# Substitutions in a minibinder against prefoldin subunit 4

The target is fungal prefoldin subunit 4.

Target sequence: MELLPEGQTNTTTEVTWEDQQKINKFSTLVTAKDDYISELEKAKSEKEYLDDLALELELVDDEEKINYKIGEAFVLLKATDAVARIEKENEDLDSKISNLESKIEELDETLNELKVQLYAKFGKNINLER

Starting binder: SNDELAEEFEEIFEDFLEIVEDPNIDLSEDELKAMLVAVVSIMLIIIHDPPFSYKQKSVLMKLGKFVIRRIKARLKEAEEEEEEEEQ

A model of the two together, with the target as the first chain:
């Protein structure tokens, strides 16, 4: 953005402290949104993989032992217990996905408000392309 | 390294596939179930292991699913043979 002497038109207006804070906030929230989208994609992918494996475990006798990671350790579980663990992980992933979707929606609303305010003041003198 | 580990898992899945697809290897139902457990356990490691990239996980999981599908085909044959003997 280019600076003009005080009192100039809105095509080349002075950048106030408040304007600078809005520009910084916009950039920060875009980065945060991108991070949430990346986390959302990972959570959805993990859920799909776990759903697939739960179906495959239906072919295994209920008493067969499966290596399952709990914390940093692998534990031998019955196939039925492994399925129950997968279902619990999927419930946790559903909550995580819902939470991430809500955060992204909230960020989109805030980003749109900032975009409208900044374009209203600076017009073509600012690029908030997304 | 993560690339070396991913290559090792790919090789393991390919080895399982060679065994399952070899018509000269006679696999019992118990052996097929043991292979299924092993493949599923490895896939659970891949899902929970944070060092793998998104692309590495996708490739490994697709390969593992293919191996499972081939094991299931052999298991279905074994189960059908057992049912025929009991009748």
């Amino acid at each position: 953005m280019e600076l003009l002497p005080e009192g100039q038109t809105n095509t080349t207006t002075e950048v106030t402290w408040e304007d600078q804070q809005k520009i910084n906030k916009f950039s920060t929230l875009v980065t945060a949104k991108d991070d949430y989208i990346s986390e959302l994609e990972k959570a959805k992918s993990e859920k799909e993989y776990l759903d697939d494996l739960a179906l495959e475990l239906e072919l295994v006798d209920d008493e067969e032992k499966i290596n399952y990671k709990i914390g940093e350790a692998f534990v031998l579980l019955k196939a039925t217990d492994a399925v129950a663990r997968i279902e619990k992980e999927n419930e946790d992933l559903d909550s995580k996905i819902s939470n991430l979707e809500s955060k992204i929606e909230e960020l989109d609303e805030t980003l749109n408000e900032l975009k409208v305010q900044l374009y209203a003041k600076f017009g073509k003198n600012i690029n908030l392309e997304r | 390294s993560n690339d070396e580990l991913a290559e090792e898992f790919e090789e393991i899945f390919e080895d399982f596939l060679e065994i399952v697809e070899d018509p000269n290897i006679d696999l019992s139902e118990d052996e097929l179930k043991a292979m299924l457990v092993a493949v599923v356990s490895i896939m659970l490691i891949i899902i929970h292991d944070p060092p793998f990239s998104y692309k590495q996980k996708s490739v490994l999981m697709k390969l593992g699913k293919f191996v499972i599908r081939r094991i299931k085909a052999r298991l279905k044959e074994a189960e059908e043979e057992e049912e025929e003997e009991e009748q």

All structures and changes in binding described here come from computation, not from measurement.

## I47V + K65A

Q: Does I47V + K65A bind better than the starting design, which serves as the template?

A: No, predicted binding is about the same. In the binder's second helix, Ile47 rests against target Glu46, Tyr49 and Leu50, and the shorter valine lets go of Glu46. In the third helix, alanine removes the salt bridge from binder Lys65 to target Asp52, which suggests that this pairing is dispensable. The template stays.

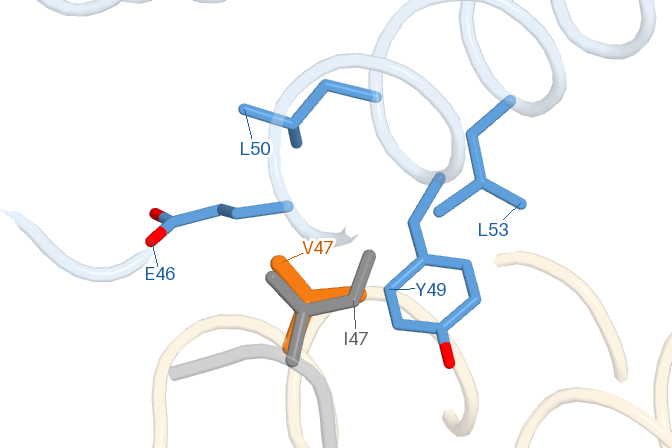
I47V beside target Glu46, Tyr49, Leu50 and Leu53, with the old side chain gray, the new one orange and target residues blue. Here and below, any dashes link polar atoms that lie close in one sampled model; the text counts only contacts that most of the models share.

## V40M + I45V + I47V

Q: Is it true that V40M + I45V + I47V leaves binding unaffected?

A: Yes, essentially unaffected in the prediction. Binder Val40 contacts target Leu57, while the longer methionine also reaches Leu53, Glu56 and Val60. The valines at binder positions 45 and 47 keep the isoleucines' partners. Wider contact brings no net gain in this combination, and nothing is carried forward.

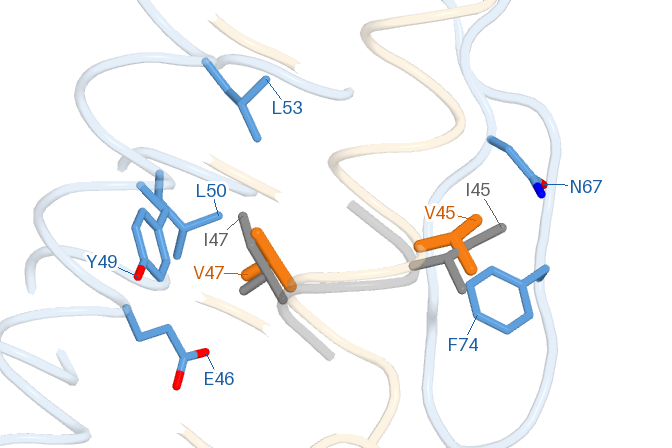
I47V and I45V with target residues including Tyr49, Leu50 and Phe74.

## V37K + S41A + I47A + I68E

Q: Could you say whether V37K + S41A + I47A + I68E is favourable for binding?

A: It is predicted to be highly unfavourable, so the template stands. The mutant cannot be placed reliably on the target, leaving only the old contacts as clues. Lysine puts a charge where binder Val37 meets target Val60 and Ile66, and glutamate at binder position 68 may repel target Glu56. The alanines remove most of binder Ile47's side chain and the Ser41 hydroxyl, which bonds to the backbone of target Asn67. Any of these could contribute.

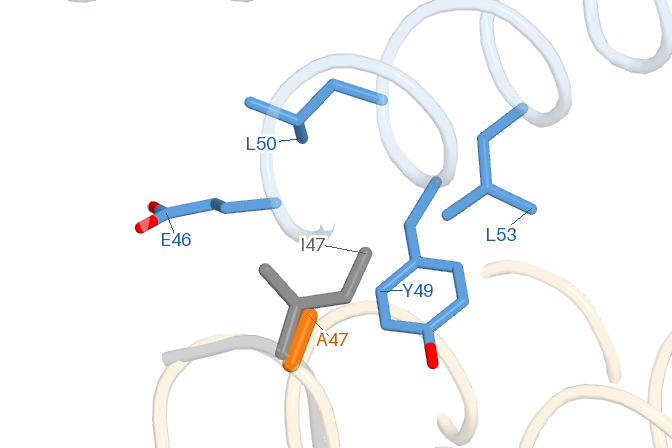
I47A, with the mutant laid onto the template's pose, near target Glu46, Tyr49, Leu50 and Leu53.

## K33D + L36P + L44I + Y54H

Q: Claim: K33D + L36P + L44I + Y54H binds better than the template. Agree or disagree?

A: Disagree; it is predicted to bind worse and is set aside. Reversing the charge of binder Lys33 loses its salt bridge to target Asp61. Proline at binder position 36 contacts target Leu59 instead of Val60 and may distort the helix. Binder Ile44 keeps the leucine's partners, but His54 only grazes the target where Tyr54 leans on target Ser45. The lost bridge and the proline are plausible causes, though neither is tested alone.

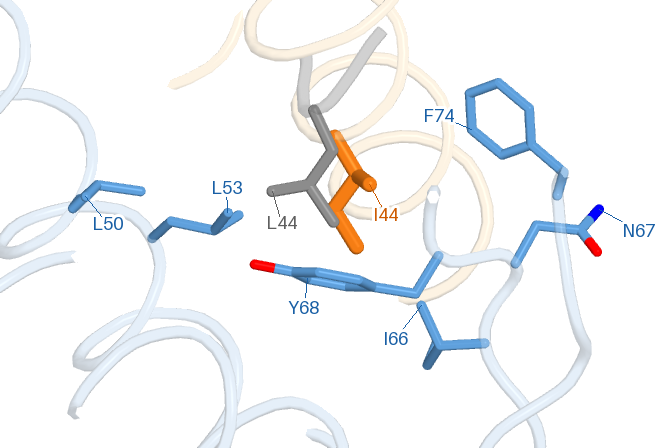
L44I among target residues including Leu53, Ile66 and Tyr68.

## K33R + V37L + M43L + K57R

Q: Is K33R + V37L + M43L + K57R worth synthesizing for tighter binding?

A: No, it is expected to bind worse than the template, which is kept. Binder Arg33 remains positive but trades the salt bridge with target Asp61 for a hydrogen bond to the backbone of target Leu59. Binder Leu37 holds target Ile66 and loses Val60. Binder Leu43 still meets target Leu53, and binder position 57 remains peripheral. Another weaker mutant without the Asp61 bridge suggests that the pairing matters.

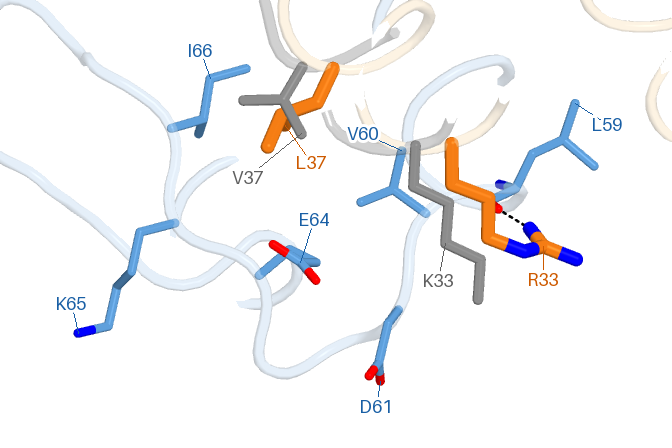
V37L and K33R near target residues including Leu59, Val60, Asp61 and Ile66.

## L36I + S41D

Q: True or false: compared with the template, L36I + S41D changes binding very little.

A: True, as computed. Binder Leu36 sits against target Val60, whereas isoleucine only brushes that region. Binder Asp41 preserves the serine's hydrogen bond to the backbone of target Asn67 and adds packing against that residue. Both side chains offer an oxygen for such a bond, which may explain the tolerance. Neither substitution is adopted.

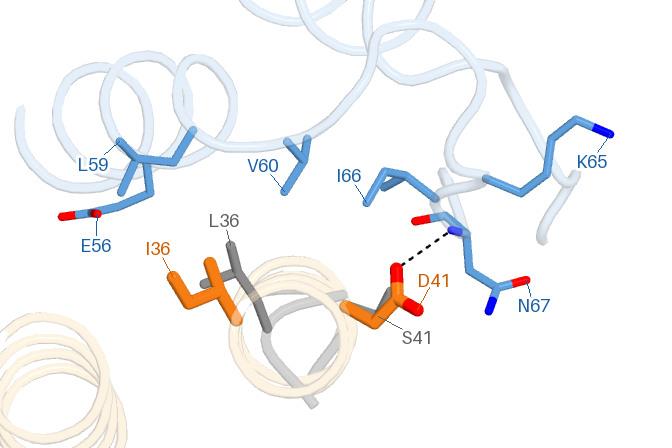
S41D and L36I with target residues including Leu59, Val60 and Asn67.

## L44M + I68E

Q: Is binding better after L44M + I68E, or not?

A: Not better; it is predicted to be far worse, and the template remains. No dependable bound arrangement emerges. In the template, binder Leu44 nestles against target Leu53 and Tyr68, and binder Ile68 lies on target Glu56. I68E has now appeared in two severe losses, making repulsion between glutamates a reasonable inference. A poor fit of the flexible methionine cannot be excluded.

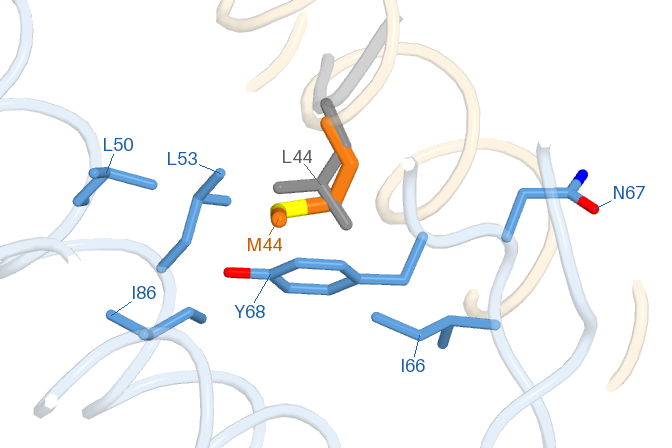
L44M with target residues including Leu53, Tyr68 and Ile86.

## H48K + Y54V

Q: Is it true that H48K + Y54V would leave binding unaffected?

A: Yes, modelled binding hardly moves. Binder His48 touches target Tyr68 and Lys69 and hydrogen-bonds to Glu89. Lysine gives up the tyrosine contact but forms a salt bridge with that glutamate, perhaps an even exchange. Shrinking binder Tyr54 to valine shifts its contact from target Ser45 to Lys42. The template is unchanged.

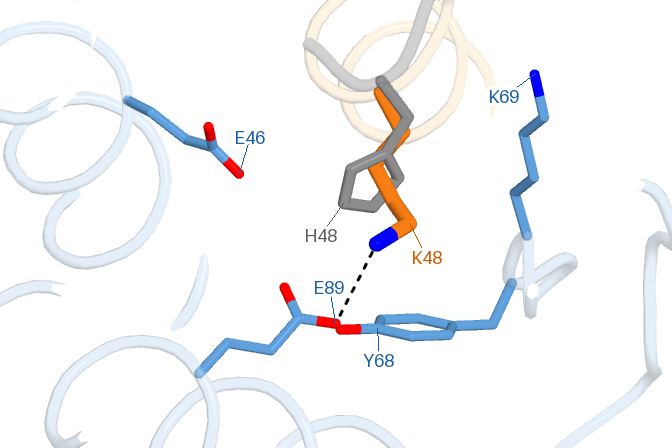
H48K beside target Glu46, Tyr68, Lys69 and Glu89.

## Y54W + M61F + I68L

Q: Would you call Y54W + M61F + I68L a favourable change?

A: It is predicted to be neutral and is not kept. Binder Trp54 adds target Lys42 to the existing Ser45 contact, and binder Phe61 extends beyond target Tyr49 to Asp52 and Leu53. Binder Leu68 covers target Glu56 as isoleucine does, while binder Ile47 loses target Glu46. The third helix appears to accommodate larger rings without clear benefit.

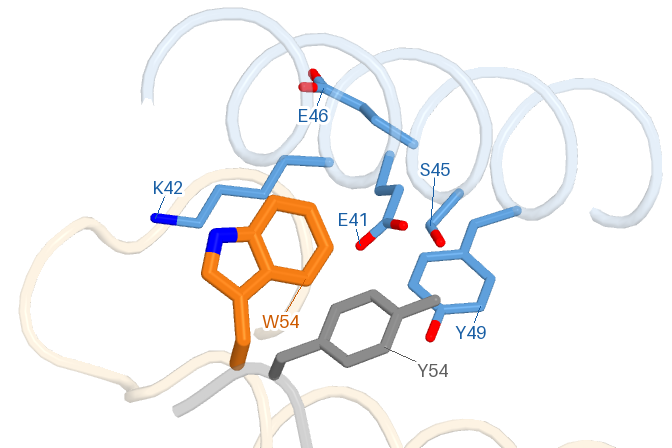
Y54W near target residues including Lys42, Ser45 and Tyr49.

## M43Q + I47F

Q: Claim: M43Q + I47F is a better binder than the template. Agree or disagree?

A: Agree, predicted binding improves, and this mutant becomes the template. Binder Phe47 retains target Glu46, Tyr49 and Leu50 and also reaches Leu53, which binder Gln43 touches just as methionine does. Binder Leu44, His48 and Met61 gain contacts with target Ile66, Phe74 and Leu53, respectively, although binder Lys72 loses its salt bridge to target Glu56. The ring may fill this largely hydrophobic patch better, but its effect cannot be separated from the glutamine's.

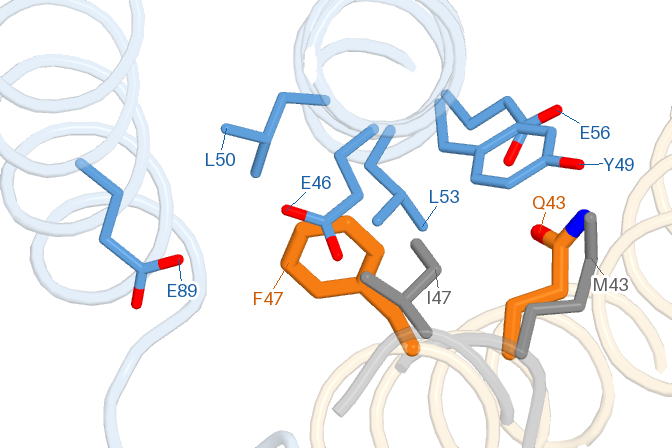
I47F and M43Q with target residues including Glu46, Tyr49, Leu50 and Leu53.

## V40E + I45L + Y54F

Q: If the goal is tighter binding, is V40E + I45L + Y54F worth making?

A: No, it is expected to bind far worse, so the template is retained. The binder settles into a different pose. Its positions 40 and 45, formerly against target Leu57 and Phe74, make no lasting contact, and position 54 moves from target Lys42 and Ser45 to Asp51 and Leu55. Burying a charged glutamate against a leucine would be costly and may drive the move, though the other substitutions could share responsibility.

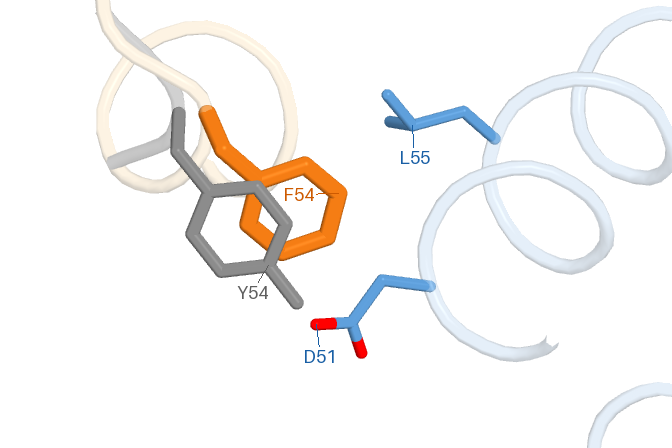
Y54F, with the old binder laid onto the new pose, beside target Asp51 and Leu55.

## L44I + F47L

Q: True or false: L44I + F47L makes little difference to binding.

A: True, according to the prediction. Binder Ile44 keeps target Leu53 and Tyr68 but loses Ile66, and binder Leu47 retains only target Tyr49 among the ring's partners. Nearby gains may compensate: binder His48 hydrogen-bonds to target Tyr68, and binder Asp49 meets target Phe74. The template keeps Leu44 and Phe47.

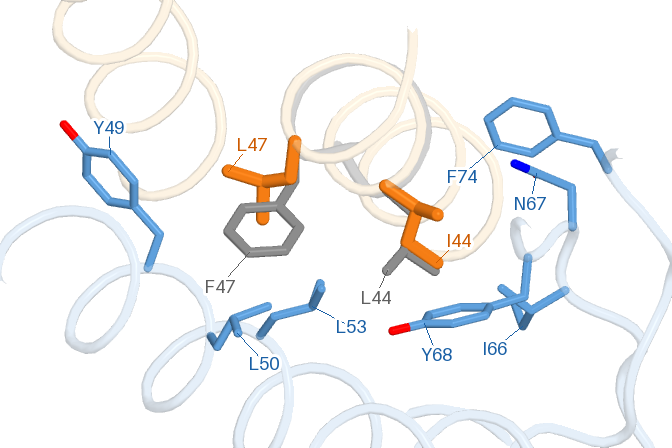
L44I and F47L among target residues including Tyr49, Leu53, Ile66 and Tyr68.

## V40I + I45A + P51E

Q: Is binding better after V40I + I45A + P51E, or not?

A: Better, yes, as modelled, and all three substitutions enter the template. Binder Ile40 keeps target Leu57 and, one carbon larger than valine, also reaches Glu56. Binder Ala45 still touches target Phe74 despite its small size. Position 51, in a binder loop, has no persistent target contact as proline or glutamate. Redistributing bulk along the helix may improve its fit, but neighbours both gain and lose contacts, so the cause is unclear.

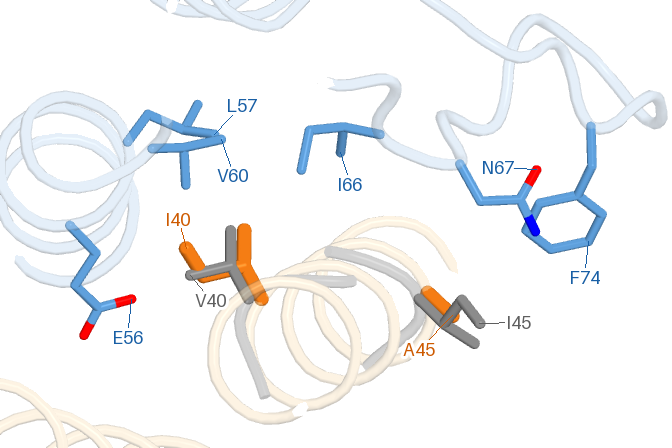
V40I and I45A with target residues including Glu56, Leu57 and Phe74.

## E31Q + S58K

Q: Is it true that binding is unaffected by E31Q + S58K?

A: Yes, computed binding is essentially level with the template, which stays. Binder position 31 makes no sustained target contact before or after, and position 58 only skims target Tyr49 as either serine or lysine. These charge changes probably lie too far toward the margins to matter.

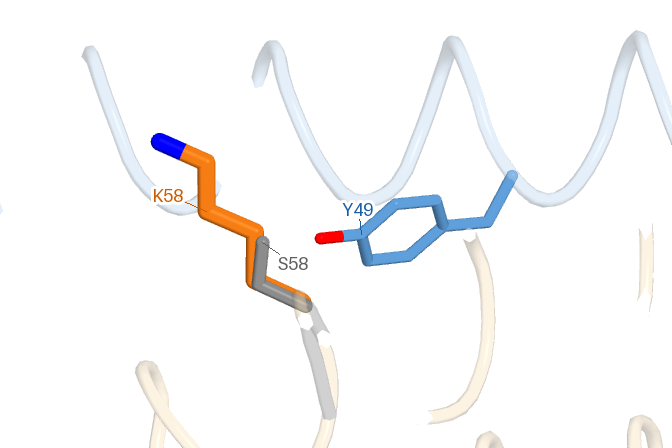
S58K beside target Tyr49.

## S41N + Q43Y + M61R

Q: Could you say whether S41N + Q43Y + M61R favours binding?

A: No, it is strongly unfavourable in the prediction and is dropped. Its placement is too uncertain to assign new contacts. In the template, binder Ser41 bonds to the backbone of target Asn67, binder Gln43 meets target Leu53, and binder Met61 lies across target Tyr49 and Leu53. Larger side chains may crowd these sites, and arginine brings charge to a hydrophobic patch, but no single cause is isolated.

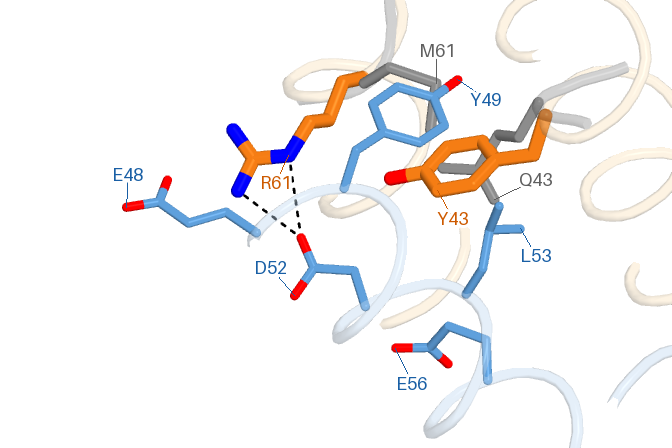
M61R and Q43Y with target residues including Tyr49, Asp52 and Leu53.

## A34K + V37A + F47I + Y54F

Q: Claim: A34K + V37A + F47I + Y54F binds more tightly than the template. Agree or disagree?

A: Agree, it is predicted to bind better and becomes the template. Binder Lys34 forms a salt bridge with target Glu64, where alanine has no stable partner. Binder Ala37 keeps target Glu64 and exchanges Ile66 for Val60. Binder Ile47 matches the phenylalanine's current contacts, so a ring there appears unnecessary. Binder Phe54 loses the tyrosine's hydrogen bond to target Ser45 but lies against Glu41, Lys42 and Ser45. The new bridge is a plausible contributor, untested alone, and the gain comes despite binder Asp30 approaching the like-charged target Asp61.

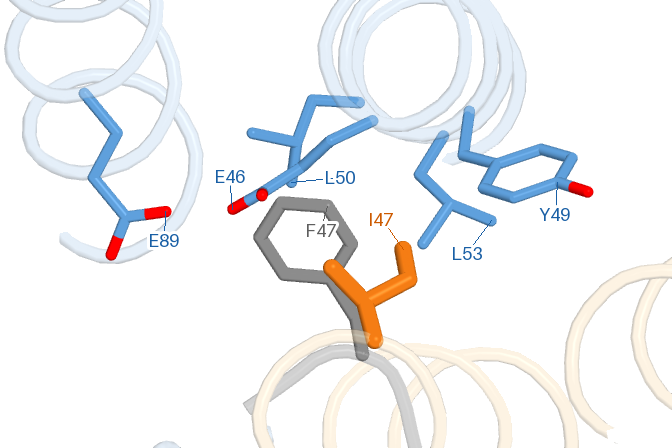
F47I near target residues including Glu46, Tyr49 and Leu50.

## The resulting design

The best design overall is this last template, predicted to bind far better than the start, with a confidently modelled interface. It carries A34K + V37A + V40I + M43Q + I45A + P51E + Y54F, with position 47 back at isoleucine.

Final binder: SNDELAEEFEEIFEDFLEIVEDPNIDLSEDELKKMLAAVISIQLAIIHDPEFSFKQKSVLMKLGKFVIRRIKARLKEAEEEEEEEEQ

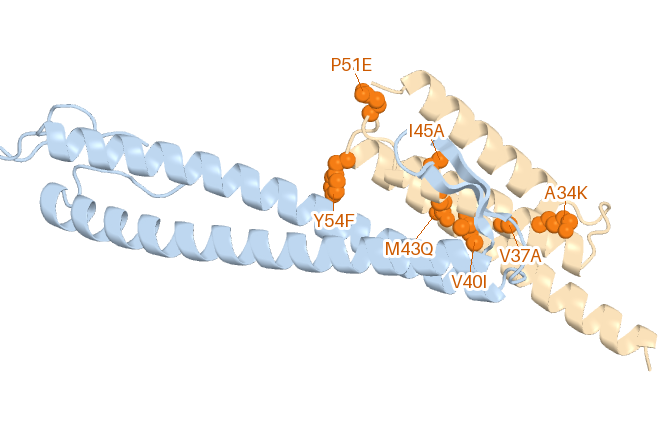
The whole final complex, with the target pale blue, the binder pale orange and side chains that differ from the start as orange spheres.

## What this target wants from a binder

The predictions favour a hydrophobic ridge on the binder's second helix, with Ile40, Leu44 and Ile47 covering target Tyr49, Leu50, Leu53, Leu57 and Tyr68. Several nonpolar shapes are tolerated along it, and alanine suffices at binder positions 37 and 45. On the third helix, uncharged side chains at binder positions 54, 61 and 68 follow the target helix from Glu41 to Glu56.

Around that ridge, the favoured design pairs binder Lys33 and Lys34 with Asp61 and Glu64 in the target's acidic loop. Serine or aspartate at binder position 41 bonds to the backbone of target Asn67, and histidine or lysine at binder position 48 reaches target Glu89.

The predictions argue against charge at binder packing positions 37, 40, 61 and 68, since every severe loss includes such a substitution. They also caution against giving up binder Lys33 or putting proline within the second helix. All these preferences are inferred from substitutions made in combination.